Replacements in a minibinder against a Vibrionaceae DUF2057 domain-containing protein

Target sequence: MKYITILALTLSSSFSANAALLEVGNGIEISVINGEKVKNDSSYELIKGQNQLAIQFSGSLNKSGKREHFSTVPYLVVVDVQEDDLNLELVSKKYSVIDKKVSSAQPIFQFNTDNELLNSEQVILPPADSFLPYGNIQELVTTYNNERGLVFDSGKIRELKKELASVNESSKLENRESENSLQLKLWYSRANEEERKAFQKWIIDHN

Starting binder sequence: MDELEFLFRQFFYMQEDYRRRFKRIEKKHPPNNPEGIKEFKKLLKKYKKHMKEFFKLFKKVLEEELEEEEEE

Co-folded model of the target and the binder:
């Protein structure tokens, strides 16, 4: 019964349920969560505990009764997440308020749960000294964290380990992904950027 | 045109980054402070260098996209 197997795998993924849903307000873009690149979306899953996000805004704000376009550089934001779902919004819809806060490197984002404002730490993500100052936001986040001894776990390695364990327990069931495939994903996920690039080149050269 | 859109966004980021750097120098020093003027001139030289490098890349990307359209 292939549908039953698929449903069981879906339910197993749901058992990682110490996660909260983050809903993203209009014009807010997230590019990195806990060290991993993410596609721009209207919602994300965050783990319980500290989450680090690279966030920017590009959208319309109210300027003297008129809607005016406003864009920001990326901020690096740390929020401590419980089980409750979150909303991410700007602290204001007024152009002058956001412009002044960005110009003085003050927080512009806020996280809410059931009308409770969560504490968050926000800084402007330090740019590279380059003609492409935000050419690689993920790399800038990694650099920021390494310089400060910060580590954020995306949960990706934990999820891969859970999948590997479930393959061993479900040896009698039809398995969509082999242990070798999961091990490859696990080690690739643990590798640093230089190791990943070298491995990608090795793959090209050995096919 | 994803690559061109990326460069337009990077151009915006560079302008905002340097605008903040120049403003920081202004706030750090009293008016007409010689050290402030020295820092400003140094940053301006770097800005000109980065703008030159950016436009070199931008031109290369634009030429590659035009050549791809002509090969259709």
């Amino acid at each position: 019964m292939k549908y039953i197997t698929i449903l069981a795998l879906t339910l197993s993924s749901s058992f990682s349920a110490n996660a909260a849903l983050l809903e993203v307000g209009n014009g807010i873009e997230i590019s990195v969560i806990n060290g991993e690149k993410v596609k721009n979306d209207s919602s994300y899953e965050l783990i319980k505990g500290q989450n680090q996000l690279a966030i920017q805004f590009s959208g319309s704000l109210n300027k003297s009764g008129k809607r005016e376009h406003f864009s920001t550089v990326p901020y690096l934001v740390v929020v401590d997440v419980q089980e409750d779902d979150l909303n991410l919004e700007l602290v204001s819809k007024k152009y002058s308020v956001i412009d002044k806060k960005v110009s003085s490197a003050q927080p512009i984002f806020q996280f809410n749960t059931d009308n409770e404002l969560l504490n968050s730490e926000q800084v402007i993500l330090p740019p590279a000294d380059s003609f492409l100052p935000y050419g690689n936001i993920q790399e800038l986040v990694t650099t920021y964290n390494n310089e400060r001894g910060l580590v954020f776990d995306s949960g990706k390695i934990r999820e891969l380990k859970k999948e590997l364990a479930s393959v061993n327990e479900s040896s009698k069931l039809e398995n969509r992904e082999s242990e070798n495939s999961l091990q490859l994903k696990l080690w690739y996920s643990r590798a640093n950027e230089e190791e990943r690039k070298a491995f990608q080149k090795w793959i090209i050269d050995h096919n | 045109m994803d690559e061109l859109e990326f460069l337009f966004r990077q151009f915006f980021y560079m302008q905002e980054d340097y605008r903040r750097r120049f403003k920081r120098i202004e706030k750090k020093h009293p008016p007409n402070n010689p050290e402030g003027i020295k820092e400003f001139k140094k940053l301006l030289k770097k800005y000109k260098k980065h703008m030159k490098e950016f436009f070199k890349l931008f031109k290369k990307v634009l030429e590659e996209e035009l050549e791809e359209e002509e090969e259709e």

All structures and outcomes here are computed by a model, and none is measured.

1. The first mutant, E16N+H50Y, alters binder Glu16, which grazes target Val73, and His50, which lies against target Asp129, Ser130 and Phe131. It is predicted to destabilize the complex greatly relative to the parent, the best design so far. No reliable pose emerges, and the two effects cannot be separated.

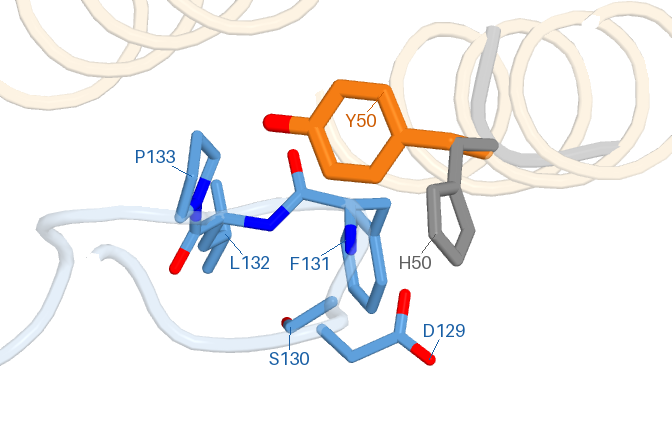
H50Y on the parent's pose near target Asp129 to Pro133, with the old side chain gray, the new one orange and target residues blue. The close-ups each come from a single predicted structure, whose polar contacts are dashed; the text follows the consensus of the predictions, so the two can differ.

2. Y13V+D17F replaces Tyr13, which hydrogen-bonds to target Gln56 and contacts Val73, Pro74 and Tyr134, and Asp17, which rests on target Pro127. Predicted stability falls. Phe17 adds target Pro133, but Val13 keeps only Tyr134, and binder Gln10 loses several contacts. Valine is probably too short to span the tyrosine's site.

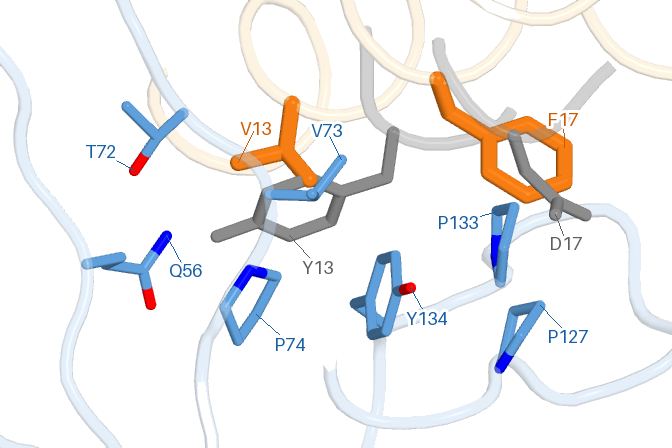
Y13V+D17F with target Gln56, Val73, Pro74, Pro127, Pro133 and Tyr134.

3. R9K+R20L+H50K changes His50 along with Arg9, salt-bridged to target Glu29, and Arg20, which touches target Ile124. Predicted stability is essentially unchanged, so the parent stays. Lys9 keeps the bridge, Leu20 meets target Val102, and Lys50 hydrogen-bonds to the target's Ser130 backbone while touching Phe131. These contacts may offset losses, including binder Lys46's bridge to target Asp129.

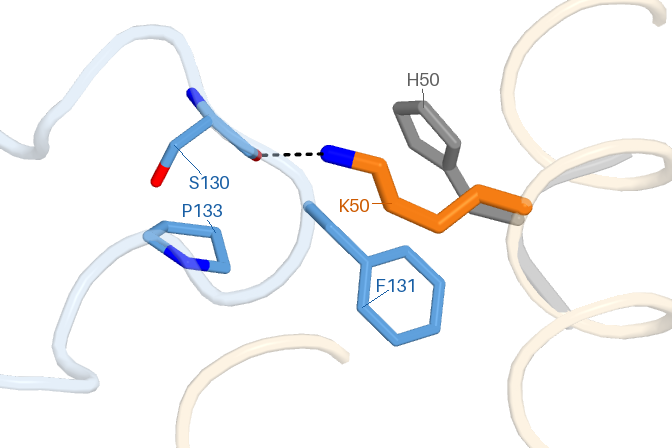
H50K with target Ser130, Phe131 and Pro133, the old binder laid onto the new pose.

4. F6L+D17S+K23R alters Asp17, Phe6, which lies on target Gly135, and Lys23, which skims target Ser103. The mutant is less likely to bind, by the model. Ser17 touches target Pro127 and Pro133 and Arg23 remains peripheral, while Leu6 has no lasting contact. A flat ring may cover the glycine better than leucine can.

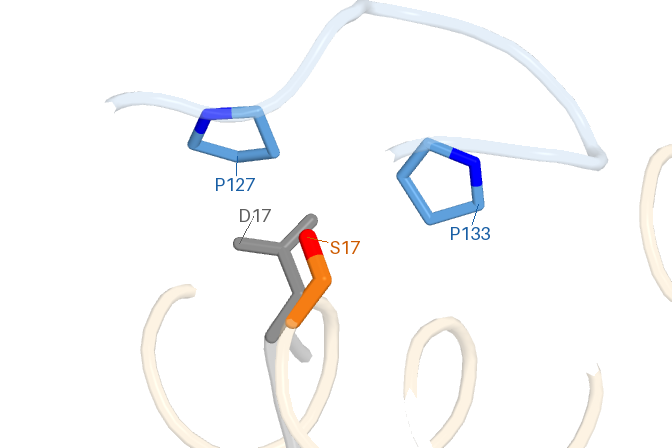
D17S with target Pro127 and Pro133.

5. Q10L+E16H+H50G replaces Glu16, His50 and Gln10, which contacts target Leu132 and Tyr134 and hydrogen-bonds to the backbone of Tyr134 and Gly135. The model predicts severe destabilization and offers no dependable pose. Leucine cannot form those hydrogen bonds, and glycine both removes a contacting side chain and tends to weaken helices; either could contribute.

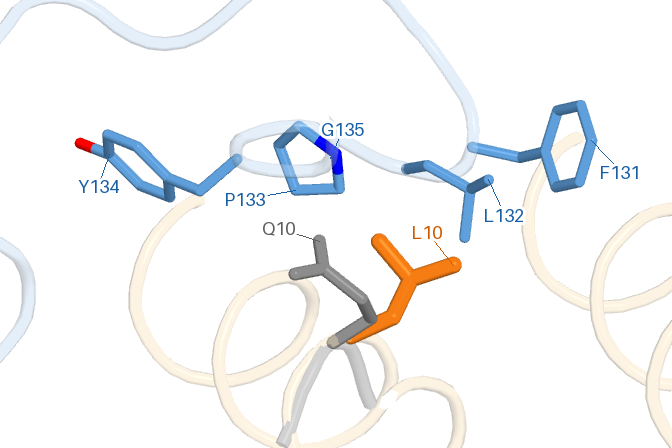
Q10L on the parent's pose near target Phe131 to Gly135.

6. Q10F+R21Y changes Gln10 again, together with Arg21, the salt-bridge partner of target Asp129. Binding becomes far less likely by the model, which cannot place the binder with confidence. Phenylalanine lacks the amide that engages the target backbone, and tyrosine lacks the charge for the bridge.

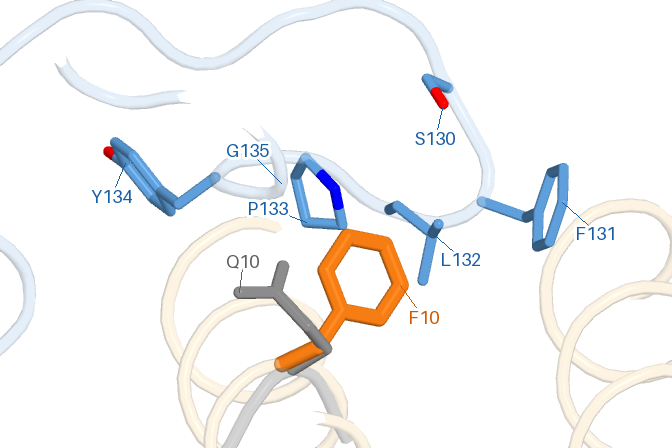
Q10F on the parent's pose near target Ser130 to Gly135.

7. In M14D+K46R, the original Met14 sits on target Pro133 and Lys46 pairs with target Asp129. The complex is predicted to be much less stable, and its pose is uncertain. Since arginine preserves the positive charge, the likelier cause is a carboxylate placed against the nonpolar proline.

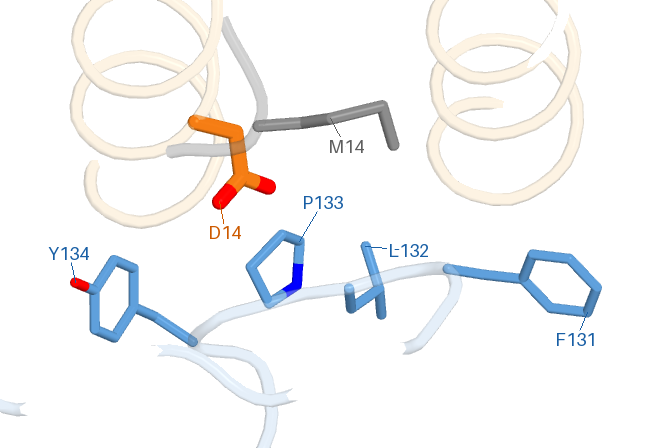
M14D with target Phe131, Leu132, Pro133 and Tyr134.

8. M14E+R21D makes acids of the residues facing target Pro133 and Asp129. It is predicted to destabilize the complex heavily, again without a trustworthy pose. Glu14 would bring charge to a nonpolar contact, and Asp21 could repel the aspartate that arginine attracted.

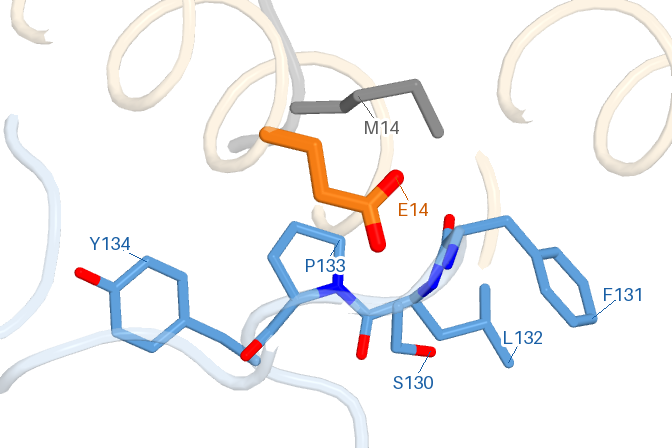
M14E on the parent's pose near target Ser130 to Tyr134.

9. D17V+E39L replaces Asp17, on target Pro127, and Glu39, which has no persistent target contact. This mutant is predicted to stabilize the complex and becomes the parent. Val17 touches both target Pro127 and Pro133, while Leu39 stays off the interface. Phe17 and Ser17 also reached both prolines in less favored mutants, so reach alone is insufficient. A compact nonpolar group plausibly suits these rings, although its effect is not isolated from that of Leu39.

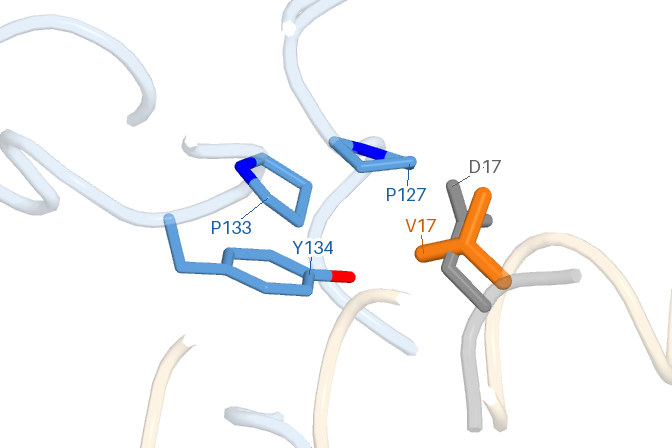
D17V with target Pro127, Pro133 and Tyr134.

10. Q10E+H50Y alters the two residues lying along the target loop from Asp129 to Gly135. By the model it is much less likely to bind than the new parent, and no firm pose results. Glutamate resembles glutamine in shape but cannot donate a hydrogen bond to a backbone carbonyl, which may explain the loss.

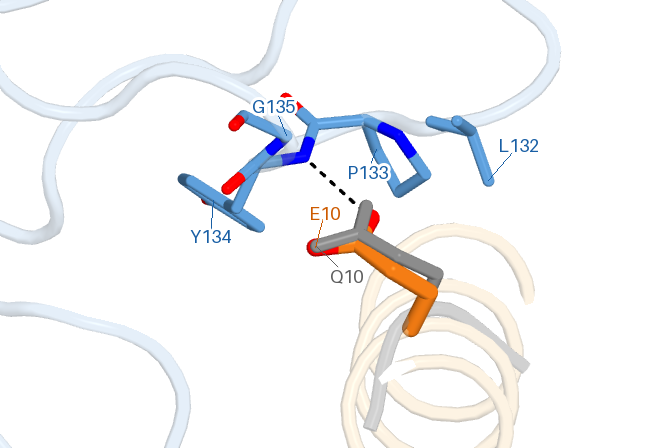
Q10E with target Leu132, Pro133, Tyr134 and Gly135.

11. R21K+E53D changes Arg21, which in this parent only brushes target Pro127, Ala128 and Asp129, and Glu53, which touches target Phe131. The predicted effect is neutral, and the parent is retained. Lys21 makes no regular contact and Asp53 still reaches the ring. Both charges are conserved, and little packing appears to be lost.

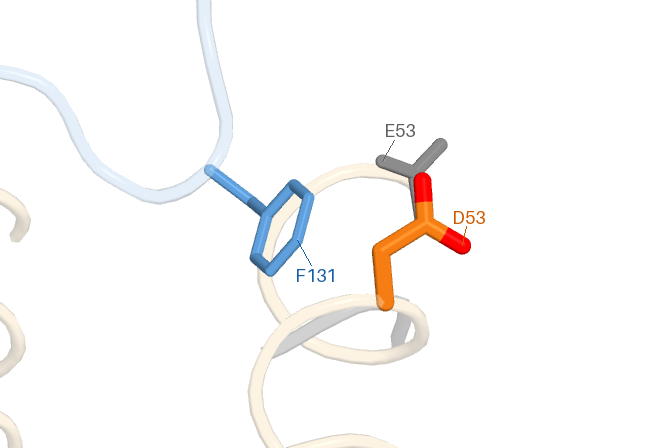
E53D with target Phe131.

12. F6Q+K23Y revisits Phe6, on target Gly135, and Lys23, at the fringe near target Ser103. The model predicts a destabilized complex. Gln6 loses contact, as Leu6 did, and Tyr23 remains marginal. This again suggests a role for the Phe6 ring, though both mutants also alter position 23.

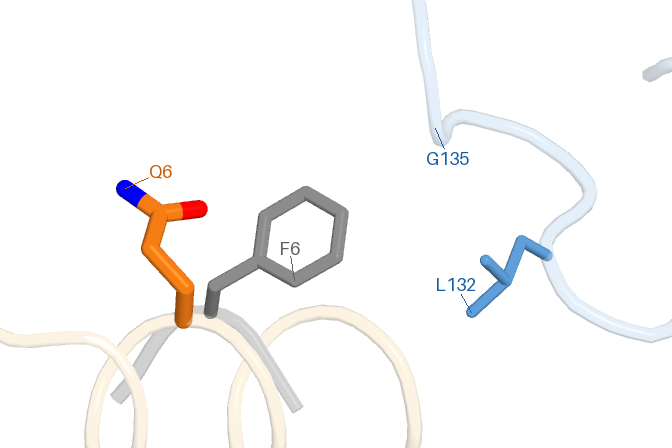
F6Q with target Leu132 and Gly135.

13. K27R+H50Y+M51L replaces His50, on target Asp129 to Phe131, and two residues without stable target contacts, Lys27 and Met51. Predicted stability drops sharply. Arg27 grazes target Ser103, Leu51 stays clear, and Tyr50 touches only target Phe131. Binder Lys46 loses target Asp129 and binder Leu57 loses target Leu132, suggesting that the second helix sits less well on the loop.

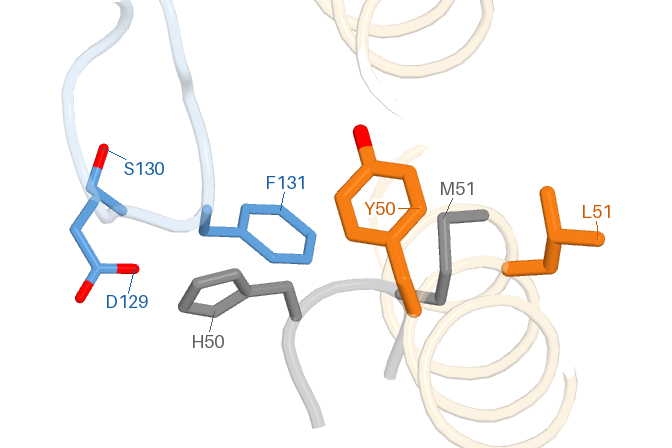
H50Y+M51L with target Asp129, Ser130 and Phe131.

14. F12Q+R20H+H50Y changes His50, Phe12, which covers target Ser71 and Thr72, and Arg20, now hydrogen-bonded to the backbone of target Val102 and Ser103. The mutant is far less likely to bind, by the model. Gln12 and His20 scarcely reach the target, Tyr50 again meets only Phe131, and the Lys46 bridge is lost. Both helices thus give up contacts, and the losses may add together.

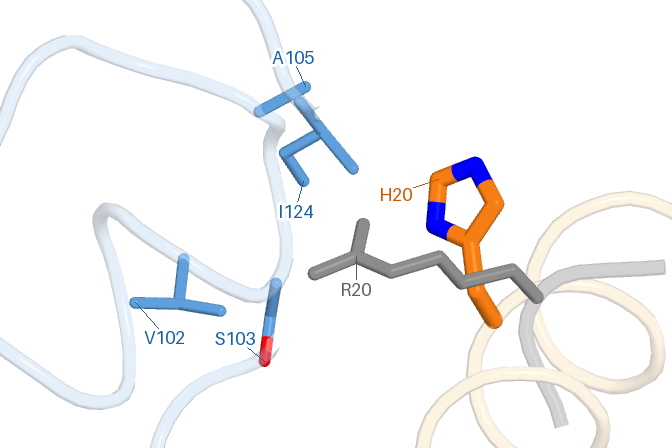
R20H with target Val102, Ser103, Ala105 and Ile124.

15. R9S+Q10F+E16I alters Arg9, paired with target Glu29, Gln10, bonded to the target backbone, and Glu16, now resting on target Val73. Strong destabilization is predicted, with no credible pose. Serine cannot keep the salt bridge, and every mutant lacking Gln10 has fared similarly, which implicates its amide without isolating it.

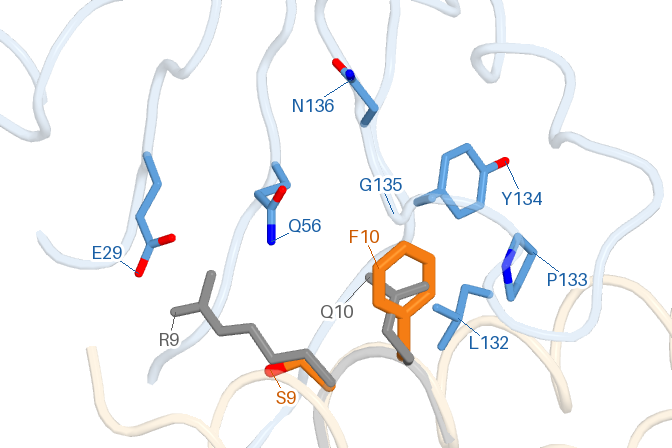
Q10F+R9S on the parent's pose near target Glu29, Gln56 and Leu132 to Asn136.

16. R9K+R20W+L57Y replaces Arg9, Arg20 and Leu57, which contacts target Phe131 and Leu132. Predicted stability is about level, leaving the parent in place. Lys9 only just reaches target Glu29, Trp20 trades backbone hydrogen bonds for packing on target Ile124, and Tyr57 keeps Phe131. Binder Phe54 picks up target Leu132, possibly compensating for the contact lost at position 57.

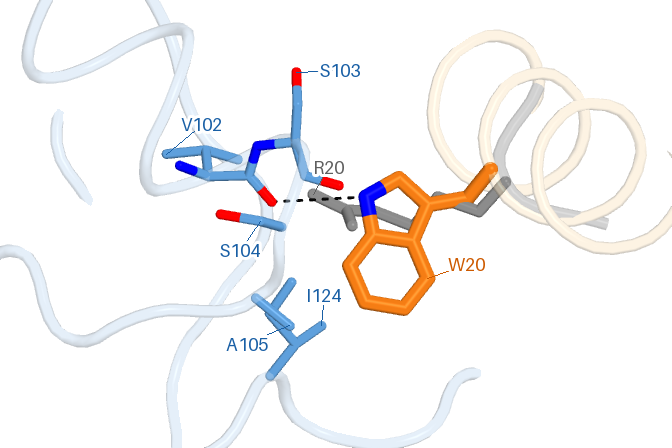
R20W with target Val102 to Ala105 and Ile124.

17. Y13W+M14S+H50L changes Tyr13, bonded to target Gln56, Met14, now on target Phe131 and Pro133, and His50. It is predicted to destabilize the complex. Trp13 keeps the tyrosine's neighbors but hydrogen-bonds to the target's Thr72 backbone instead. Ser14 loses Phe131, and Leu50 loses target Asp129. Less nonpolar bulk at position 14 and no polar group at 50 are plausible costs.

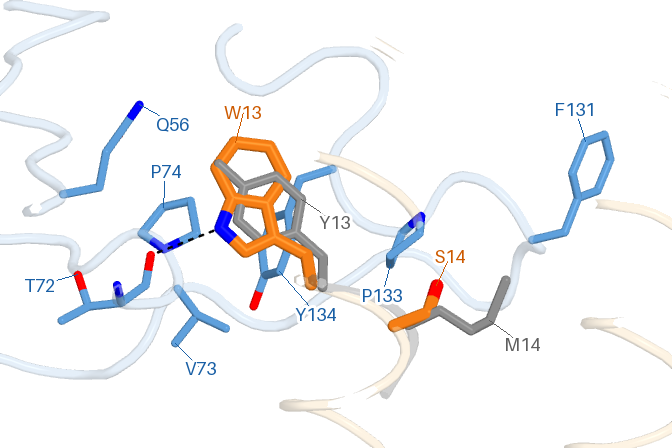
Y13W+M14S with target Gln56, Thr72 to Pro74, Phe131, Pro133 and Tyr134.

18. R9K+M14L+H50Y alters the residues facing target Glu29, Pro133 and Asp129, respectively. The mutant is more likely to bind, by the model, and replaces the parent. Lys9 keeps the salt bridge and Leu14 rests on Pro133. Tyr50 now lies along target Asp129 to Phe131 and hydrogen-bonds to the side chain and backbone of Asp129. Every earlier mutant with Tyr50 fared much worse, so its value seems to depend on the accompanying replacements. Leu14 may leave room for the ring, but no mutant tests this separately.

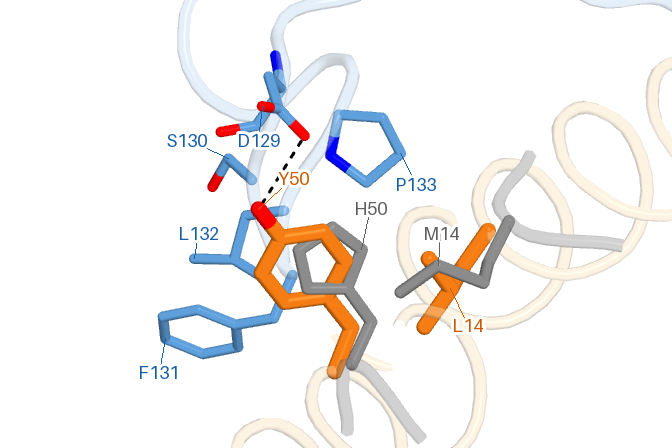
H50Y+M14L with target Asp129 to Pro133.

The best design is mutant 18, which carries R9K+M14L+D17V+E39L+H50Y. It has a confidently modelled interface and is predicted to form a far more stable complex than the starting binder.

Final binder sequence: MDELEFLFKQFFYLQEVYRRRFKRIEKKHPPNNPEGIKLFKKLLKKYKKYMKEFFKLFKKVLEEELEEEEEE

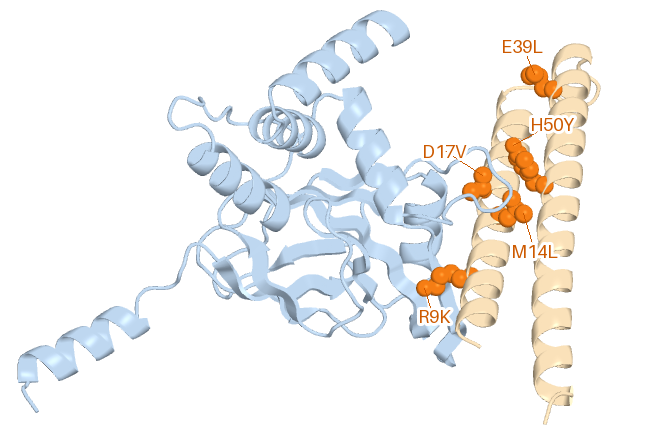
The final complex, with the target pale blue, the binder pale orange and the replaced side chains as orange spheres.

The predictions favor a binder that holds the target's Pro127 to Gly135 loop between two helices. On the first helix, they favor glutamine at 10 for the target backbone, phenylalanine at 6 over target Gly135, and nonpolar residues such as Leu14 and Val17 against the prolines. Beside these, Tyr13 bonds to target Gln56, Phe12 covers target Ser71 and Thr72, and arginine or lysine at 9 pairs with target Glu29. On the second helix, Lys46 and Tyr50 engage target Asp129, while Glu53, Phe54 and Leu57 surround target Phe131. Tyrosine at 50 is favored only alongside Lys9 and Leu14. Positions 20, 21, 53 and 57 accept some variation. Although no replacement was tested alone, the predictions argue against losing Gln10, placing an acid at 14, shrinking Tyr13 or removing the rings at 6 and 12.